Antibody Fv design against a Myroides carrier domain-containing protein

The target is a carrier domain-containing protein from Myroides, possibly a single domain of it.

Target sequence: MQLVRQLEKDFQLSVASDLIFNAQTAEELVVETQFFLEKVAVNTPAKFSSLLYRIDVAEADINNLQAGNLAEYLEQVTFLVLKREFQKVYIRNTL

Starting Fv, with heavy (H:) and light (L:) chains each numbered sequentially: VH: QVQLQESGPGLVKPSQTLSLTCTVSAYSNINGYYSNWIRQHPGKGLEWIGYILADVLTNYNPSLKSRVTISRDTSKNQFSLKLSSVTAADTAVYYCARLEIVSILASWGQGTTLTVSS VL: DIQMTQSPSSLSASVGDRVTITCRASQNIDDYLAWYQQKPGKVPKPLIYSATSLQSGVPSRFSGSGSGTDFTLTISSLQPEDVATYFCHQTDTEPTTFGAGTKLELK

The two are predicted to dock like this:
Amino acid sequence: MQLVRQLEKDFQLSVASDLIFNAQTAEELVVETQFFLEKVAVNTPAKFSSLLYRIDVAEADINNLQAGNLAEYLEQVTFLVLKREFQKVYIRNTL
Amino acid sequence: QVQLQESGPGLVKPSQTLSLTCTVSAYSNINGYYSNWIRQHPGKGLEWIGYILADVLTNYNPSLKSRVTISRDTSKNQFSLKLSSVTAADTAVYYCARLEIVSILASWGQGTTLTVSS
Amino acid sequence: DIQMTQSPSSLSASVGDRVTITCRASQNIDDYLAWYQQKPGKVPKPLIYSATSLQSGVPSRFSGSGSGTDFTLTISSLQPEDVATYFCHQTDTEPTTFGAGTKLELK
Repeated sequence: MQLVRQLEKDFQLSVASDLIFNAQTAEELVVETQFFLEKVAVNTPAKFSSLLYRIDVAEADINNLQAGNLAEYLEQVTFLVLKREFQKVYIRNTL
Repeated sequence: QVQLQESGPGLVKPSQTLSLTCTVSAYSNINGYYSNWIRQHPGKGLEWIGYILADVLTNYNPSLKSRVTISRDTSKNQFSLKLSSVTAADTAVYYCARLEIVSILASWGQGTTLTVSS
Repeated sequence: DIQMTQSPSSLSASVGDRVTITCRASQNIDDYLAWYQQKPGKVPKPLIYSATSLQSGVPSRFSGSGSGTDFTLTISSLQPEDVATYFCHQTDTEPTTFGAGTKLELK
């Protein structure tokens, strides 16, 4: 739940203020996050870049991506996004 | 610092296809970034041609879309522009540029001048 | 397409002057606006991203302001090396578009 709220916050700030996540399971969240990332990357490159910056995905991780095609690229970026958003929630709960 | 370098012909005849290649430095592969082509006409401003992300995600300026193909070769860390059926109006300096995470074209090649002349 | 109207088209100023260049978008582009400097015979160089954020290595005399449709690049105290053409660039909506440029010269 906190992870979904963190994702909604970051996506709303960079992409669309009315963007809502509907995922109820971890698997659904991965799928939905990748879906939104794909739409942003396809439609609005500047918003995609701004979103990655806001989420705080490390540029070194982007530079080291080993994706040969768009599907692999989106899967890896989705992992980086969820990892970073989870870290934000974890750090918040342990302080 | 990432470095981009354009290569291609300086002179092309009308109706031919322009083919340009941008080589990106070995420090950073092109997979993670939008790779753009931009041109600057003599005495005029800058015009965005299009980009490629990953293998197939391309978008082109509608004014050029029917004549433009942008592609990449990941094994060489290169991306390319083809512009078909060139005319004198296509005479310009052509730049490759990379969209950075902070939403700016921060890394530009040196530019290569294309002249279309009979 | 989003029209970027840049003004003035040219200006002359003295060293030490405050210089203001404006850019207006034909529709709301939020803060998806960048400023570039192009010195004669050189490639464009990024100055400002996200309307107001200074690119690394750019002197602090450069600043950007605005959001929505009206944007301003300011040079607080003009230096001789600032002679260049300045372009704004919107990346909110494709095709991304540039202003026509402002040519800045020393008086």

Every structure here, and every gain, loss or lack of change in binding, is a computational estimate rather than a measurement.

Trial 1 makes L:Y32→G in CDR-L1, and computed binding goes down relative to the starting design, which is the first reference. The tyrosine packs against target residues A46 and K47 and hydrogen bonds to the backbone of S14 (target residues carry no prefix). With glycine, the complex cannot be modelled reliably. Removing the side chain probably takes away a useful support on this helical surface.

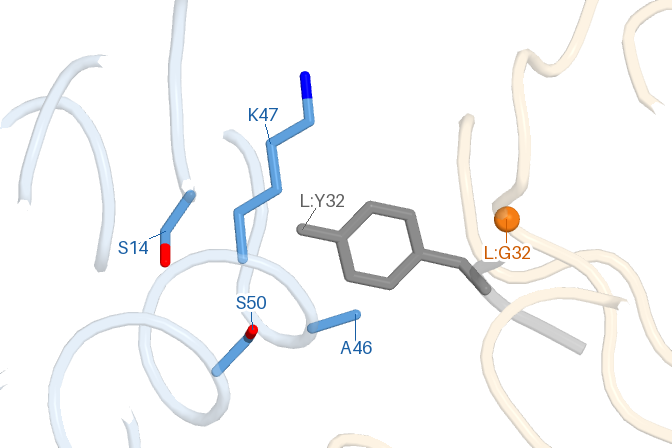
L:Y32→G beside S14, A46, K47 and S50, with the old side chain in gray, the new in orange and target residues in blue. Only one of the repeated predictions is pictured each time, with dashes for its possible hydrogen bonds; some don't hold up in repeat predictions, and the text doesn't count them.

Trial 2 combines H:Y34→F in CDR-H1 with H:L99→G in CDR-H3, and the pair is predicted to be damaging. In the reference, H:Y34 hydrogen bonds to the A41 backbone and lies against A41, P45 and F48, while H:L99 also contacts P45. The variant has no dependable binding pose. A hydroxyl and a hydrophobic side chain leave the same patch together, so their effects cannot be separated here.

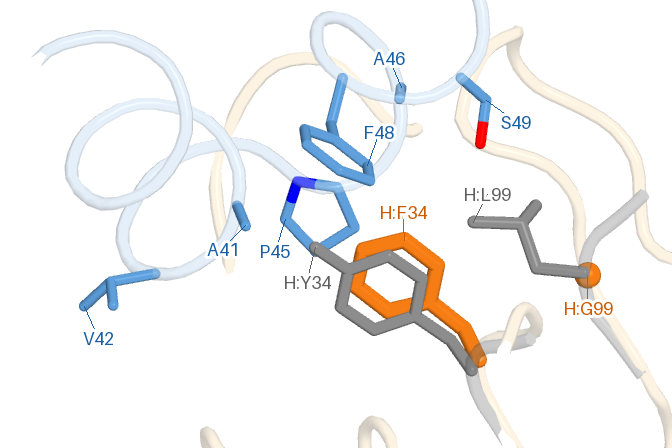
H:Y34→F and H:L99→G overlaid on the reference pose, near A41, P45, A46 and F48.

In trial 3, H:S28→L in CDR-H1 sends computed binding down. The serine hydrogen bonds to N63, which a leucine side chain cannot do, and the variant's position on the target is uncertain. The lost bond or the extra hydrophobic bulk beside a polar residue could be responsible.

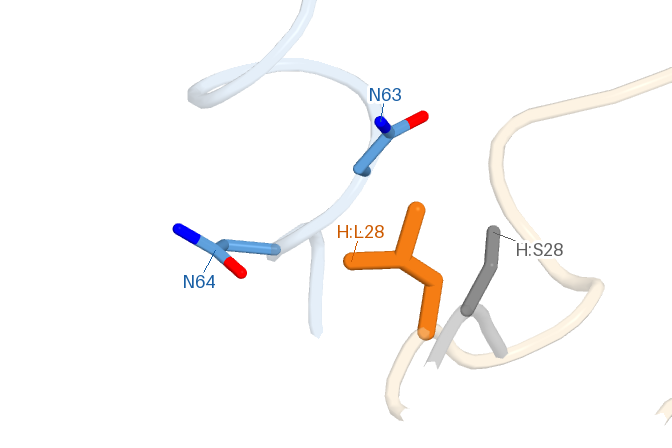
H:S28→L with target residues N63 and N64.

Trial 4 tests H:Y33→N in CDR-H1, which is predicted to be tolerated. The tyrosine hydrogen bonds to E59 and N63 and packs on I62 and N63, whereas the shorter asparagine only grazes N63. CDR-H2 also adjusts, with H:V56 taking over contact with N69 and L70 from H:A54 and H:D55. That may offset the loss, but with no net gain the reference keeps its tyrosine.

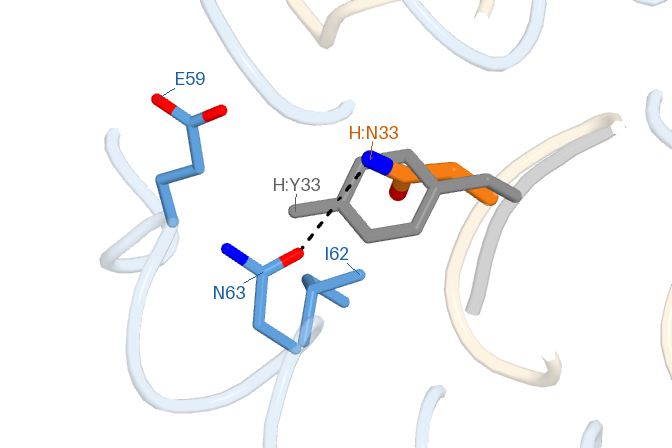
H:Y33→N with target residues E59, I62 and N63.

Trial 5 pairs H:G32→D with H:Y33→S, both in CDR-H1. Computed binding goes down. H:G32 sits in light contact with I62, L65 and Y73, next to the tyrosine that engages E59 and N63, and no reliable pose emerges once both are replaced. Since asparagine is tolerated at H:33, suspicion falls on placing a charge against these largely hydrophobic residues, although the serine may contribute too.

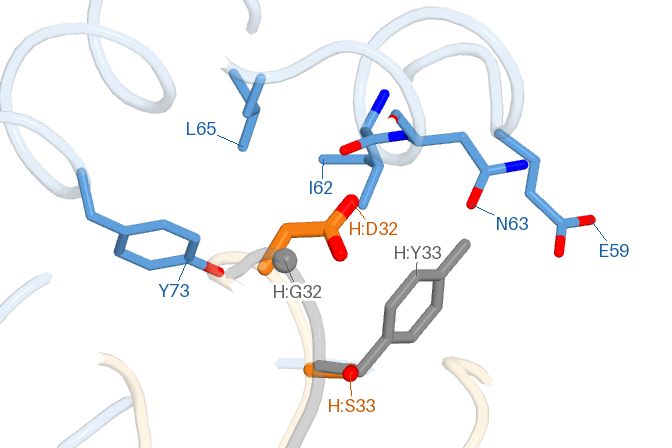
H:G32→D and H:Y33→S overlaid on the reference pose, near E59, I62, N63, L65 and Y73.

Trial 6 introduces L:Y32→W, and computed binding goes up. Tryptophan gives up the hydrogen bond to the S14 backbone, keeps the packing on A46 and K47, and extends it to S50. Together with the glycine result, this suggests that covering the helix matters more than that bond.

CDR-H1 rearranges as well. H:S28 and H:N29 lose their hydrogen bonds to N63 and L65, while H:N31 releases A67, packs on N63, and bonds to Y73 and the L65 backbone. Some of the gain may come from there. The variant becomes the reference.

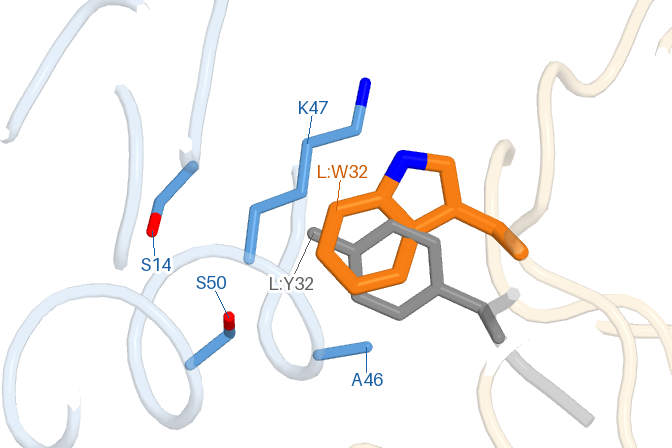
L:Y32→W with target residues S14, A46, K47 and S50.

Trial 7 makes H:Y51→F in CDR-H2 and L:T91→S in CDR-L3, a combination predicted to be advantageous. Phenylalanine keeps the ring against P45 but drops the tyrosine's hydrogen bond to the V42 backbone. Serine, like the threonine before it, only brushes A46, and H:Y34 picks up packing on A41. The lost bond appears dispensable, but neither mutation is tested alone, so neither can take the credit. Both enter the reference.

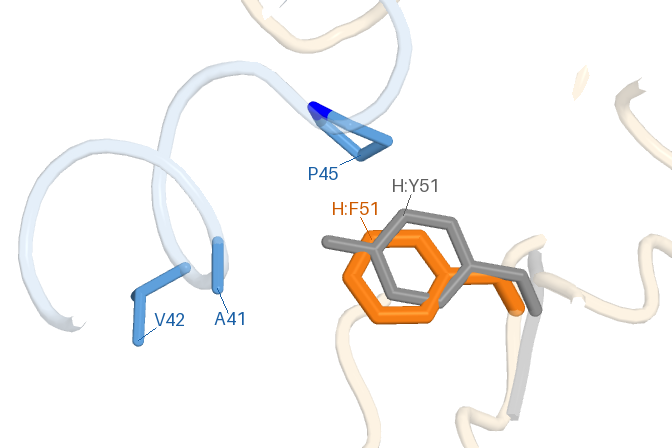
H:Y51→F with target residues A41, V42 and P45.

Trial 8 changes two CDR-H1 residues, H:N31→A and H:Y33→L, and is predicted to be damaging. H:N31 hydrogen bonds to the backbone of N63 and L65 and, through its own backbone, to Y73, while alanine makes only a glancing contact with E59. Leucine packs on I62 in place of the tyrosine's contacts with E59 and N63.

H:N29 and H:I30 form new backbone bonds to E59, but H:N29 loses its bond to N64 and H:G32 its bond to N63. Disruption of this polar network is a likely cause, though it cannot be assigned to one mutation.

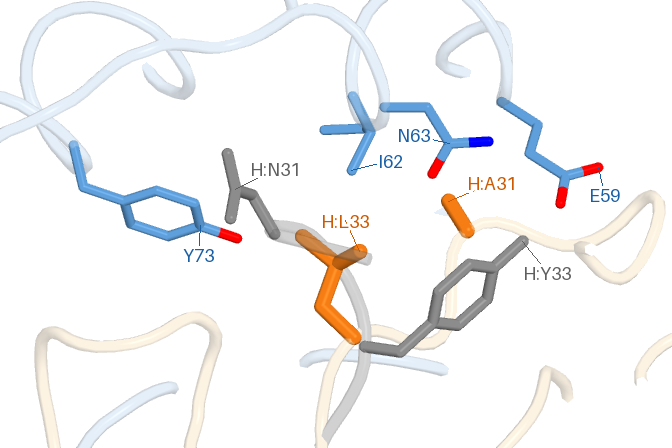
H:N31→A and H:Y33→L near E59, I62, N63 and Y73, with the reference binder overlaid on the variant's pose.

With L:W32→H in trial 9, computed binding goes down sharply. Tryptophan covers A46, K47 and S50, and the histidine variant yields no trustworthy model of the complex. Histidine is aromatic but smaller and more polar, so the position seems to need a broad hydrophobic face, which not every ring provides.

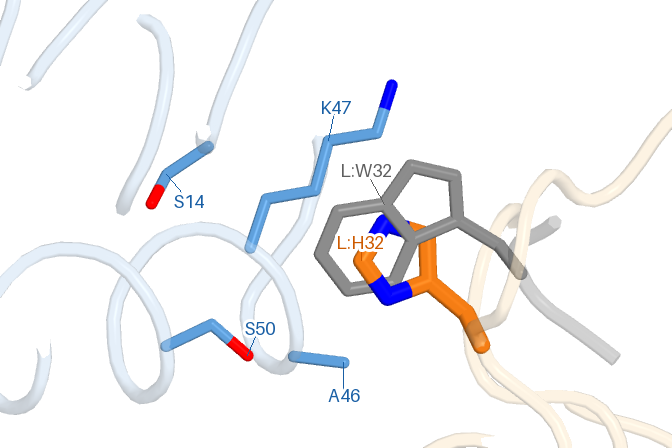
L:W32→H with target residues S14, A46, K47 and S50.

Trial 10, H:I30→L in CDR-H1, leaves computed binding essentially level. Both side chains merely skim N63, and the neighbouring H:N29 loses its hydrogen bond to N64 at no evident cost. Exchanging similar hydrophobic residues at such a marginal contact seems to matter little, and the reference is unchanged.

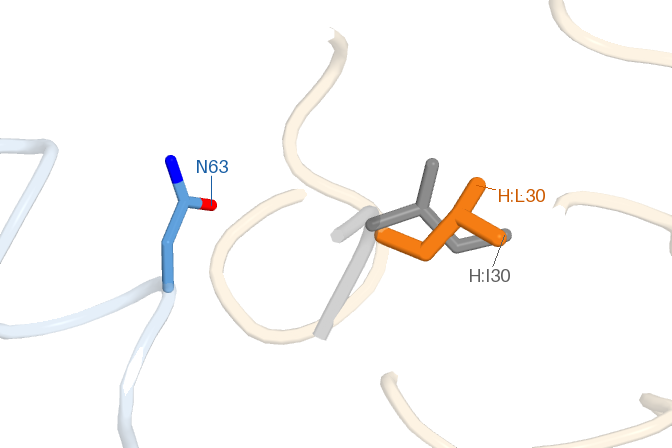
H:I30→L with target residue N63.

Trial 11 takes H:Y34→F on its own, and it is predicted to be damaging. The ring still packs on A41, P45 and F48, but the hydrogen bond to the A41 backbone is gone. New contacts from H:L57 to A41 and from H:L99 to A46 do not make up for it. Because the packing survives, the hydroxyl is probably what counts, satisfying a backbone group within an otherwise hydrophobic patch.

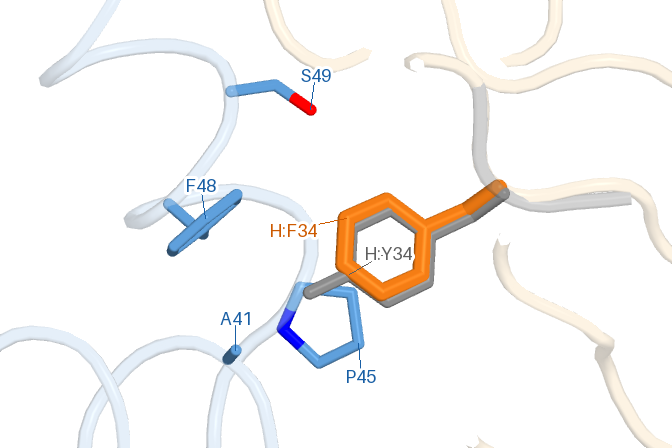
H:Y34→F with target residues A41, P45, F48 and S49.

Computed binding goes down with H:F51→I in trial 12. Isoleucine still reaches P45, but the surrounding contacts shift. H:Y34 loses its packing on A41, H:S103 leaves A46 and H:N29 lets go of N64, while H:L57, H:N59 and H:L99 gain contacts with A41, V42 and A46, respectively. Flat aromatic rings often stack well on proline, and a branched side chain may fit it less closely.

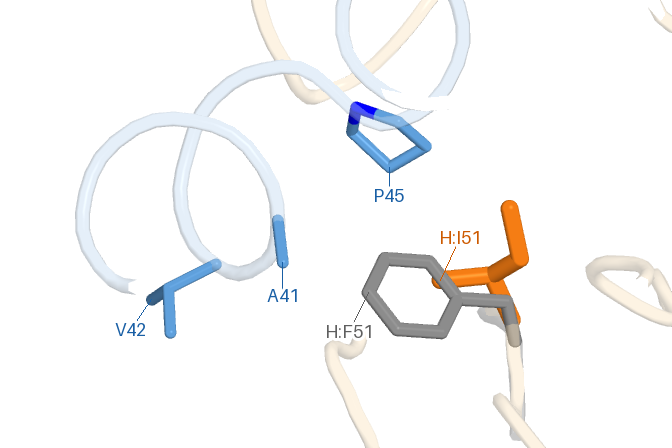
H:F51→I with target residues A41, V42 and P45.

Trial 13 tries H:Y34→E, which is predicted to be severely damaging. The tyrosine supplies both a ring for A41, P45 and F48 and a hydrogen bond to the A41 backbone, and with glutamate no convincing pose is found. A carboxylate normally cannot donate that bond and is costly to bury among nonpolar residues, which may explain why it fares worse than phenylalanine.

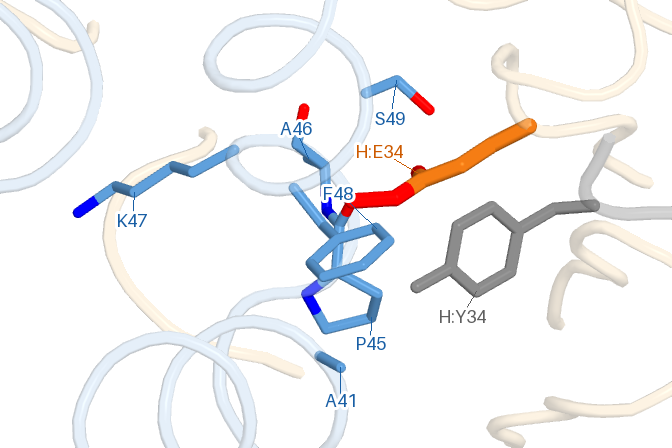
H:Y34→E with target residues A41, P45, A46, K47, F48 and S49.

Trial 14 makes H:I30→T, and computed binding goes up. Threonine has the same faint contact with N63 as isoleucine, and the only addition is H:V56 packing on A67, so the contacts do little to explain the gain. Given that leucine is neutral, a smaller, more polar residue may suit this part of the loop. The mutation is carried into the reference.

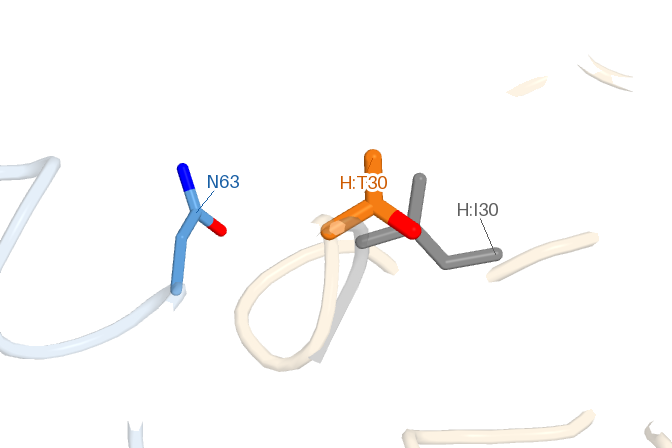
H:I30→T with target residue N63.

Trial 15 joins H:G32→F with H:I104→P in CDR-H3, and computed binding goes down steeply. The glycine backbone hydrogen bonds to N63. Phenylalanine instead packs on A67 and Y73, and H:N31 loses its packing on N63 along with backbone bonds to N63 and L65. Gains by H:N59 at V42 and H:I101 at F48 and S49 are not enough.

Neither residue at H:104 is in steady contact with the target, though proline could reshape CDR-H3. The bulky ring plausibly pushes CDR-H1 out of place, but the trial does not isolate it.

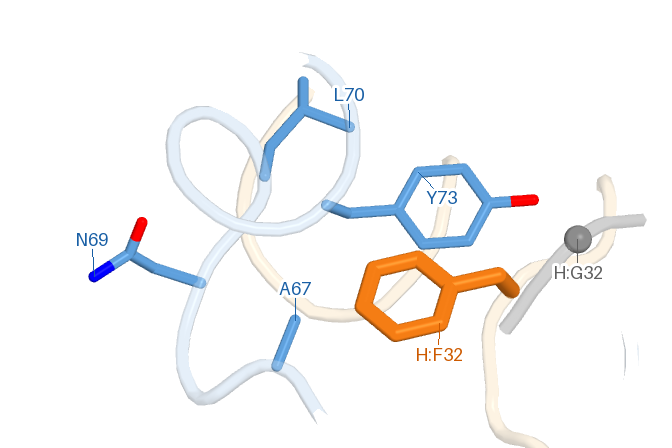
H:G32→F near A67, N69, L70 and Y73, with the reference binder overlaid on the variant's pose.

In trial 16, H:G32→S alone is predicted to be damaging. Serine packs on I62, but the backbone hydrogen bond from this position to N63 disappears. H:N31 also loses its backbone-to-backbone bond with N63, and H:Y33 loses both its bond and its packing there. Even a small side chain seems to disturb the loop's fit around N63, consistent with the results for the aspartate and phenylalanine variants.

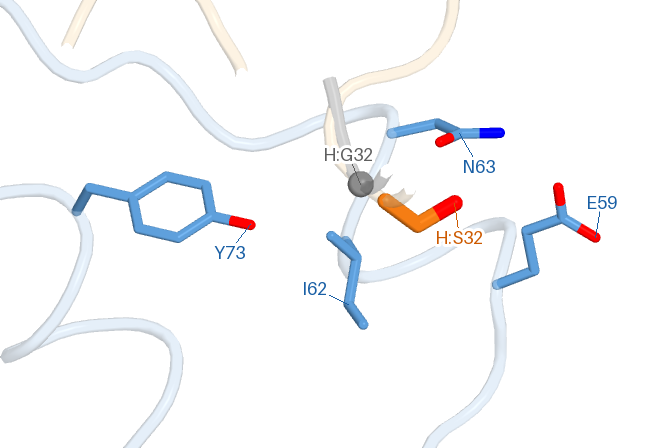
H:G32→S with target residues E59, I62, N63 and Y73.

Trial 17 applies H:L99→G by itself, and computed binding goes down. Leucine packs on P45, whereas glycine has no lasting contact with the target. H:I104 replaces H:S103 against A46, and H:N29 and H:N59 gain contacts with N63 and V42, without compensating. The likely cost is a gap beside the proline, perhaps with a looser CDR-H3. Both mutations from trial 2 are thus unfavorable separately in the predictions.

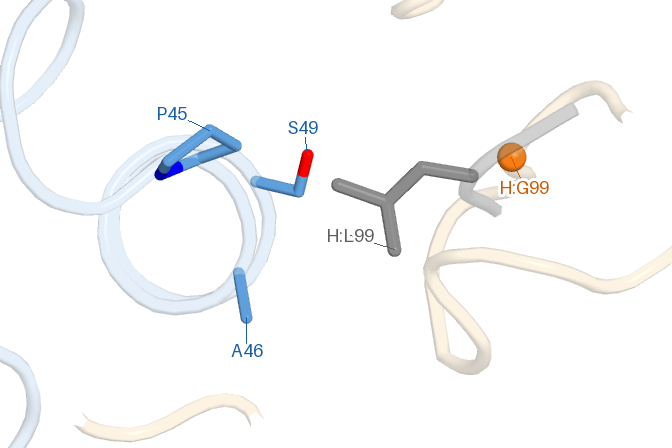
H:L99→G with target residues P45, A46 and S49.

Trial 18 makes H:I101→T in CDR-H3 and is predicted to be tolerated. Isoleucine packs on Y53 and E59, while threonine keeps only Y53. The similarly branched side chain appears to preserve enough of the contact, but it brings no gain and is not adopted.

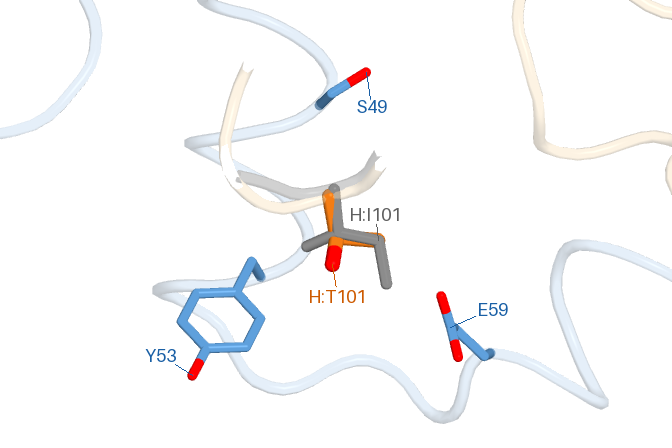
H:I101→T with target residues S49, Y53 and E59.

The best design overall is the reference from trial 14, carrying H:I30→T, H:Y51→F, L:Y32→W and L:T91→S. Its computed binding is far above that of the starting design, and its interface is modelled with confidence.

Final sequence: VH: QVQLQESGPGLVKPSQTLSLTCTVSAYSNTNGYYSNWIRQHPGKGLEWIGFILADVLTNYNPSLKSRVTISRDTSKNQFSLKLSSVTAADTAVYYCARLEIVSILASWGQGTTLTVSS VL: DIQMTQSPSSLSASVGDRVTITCRASQNIDDWLAWYQQKPGKVPKPLIYSATSLQSGVPSRFSGSGSGTDFTLTISSLQPEDVATYFCHQSDTEPTTFGAGTKLELK

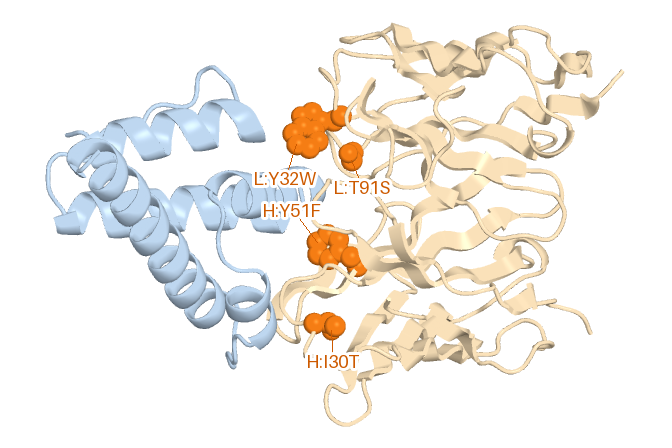
The final complex, with the target in pale blue, the binder in pale orange and side chains that differ from the start as orange spheres.

Against this target, the predictions favor close hydrophobic cover of the helical surface around P45. Tryptophan is the best residue tried at L:32, where it spans A46, K47 and S50. P45 is best served by an aromatic ring at H:51 and leucine at H:99, together with tyrosine at H:34, which supplies both packing and a hydrogen bond to the A41 backbone.

Around N63, the predictions favor a closely fitting polar CDR-H1, with threonine at H:30, glycine at H:32 and probably asparagine at H:31, whose role is tested only in a pair. There is more latitude at H:33 and H:101, which accept asparagine and threonine, respectively. The final model also has H:L53, H:A54, H:V56 and H:L57 packing around L70 and Y73, and a salt bridge from L:D92 to K47, although no trial mutates these positions.

The changes to avoid, according to the predictions, are a smaller residue at L:32, loss of the hydroxyl or addition of a negative charge at H:34, isoleucine at H:51, glycine at H:99, leucine at H:28 and a side chain at H:32.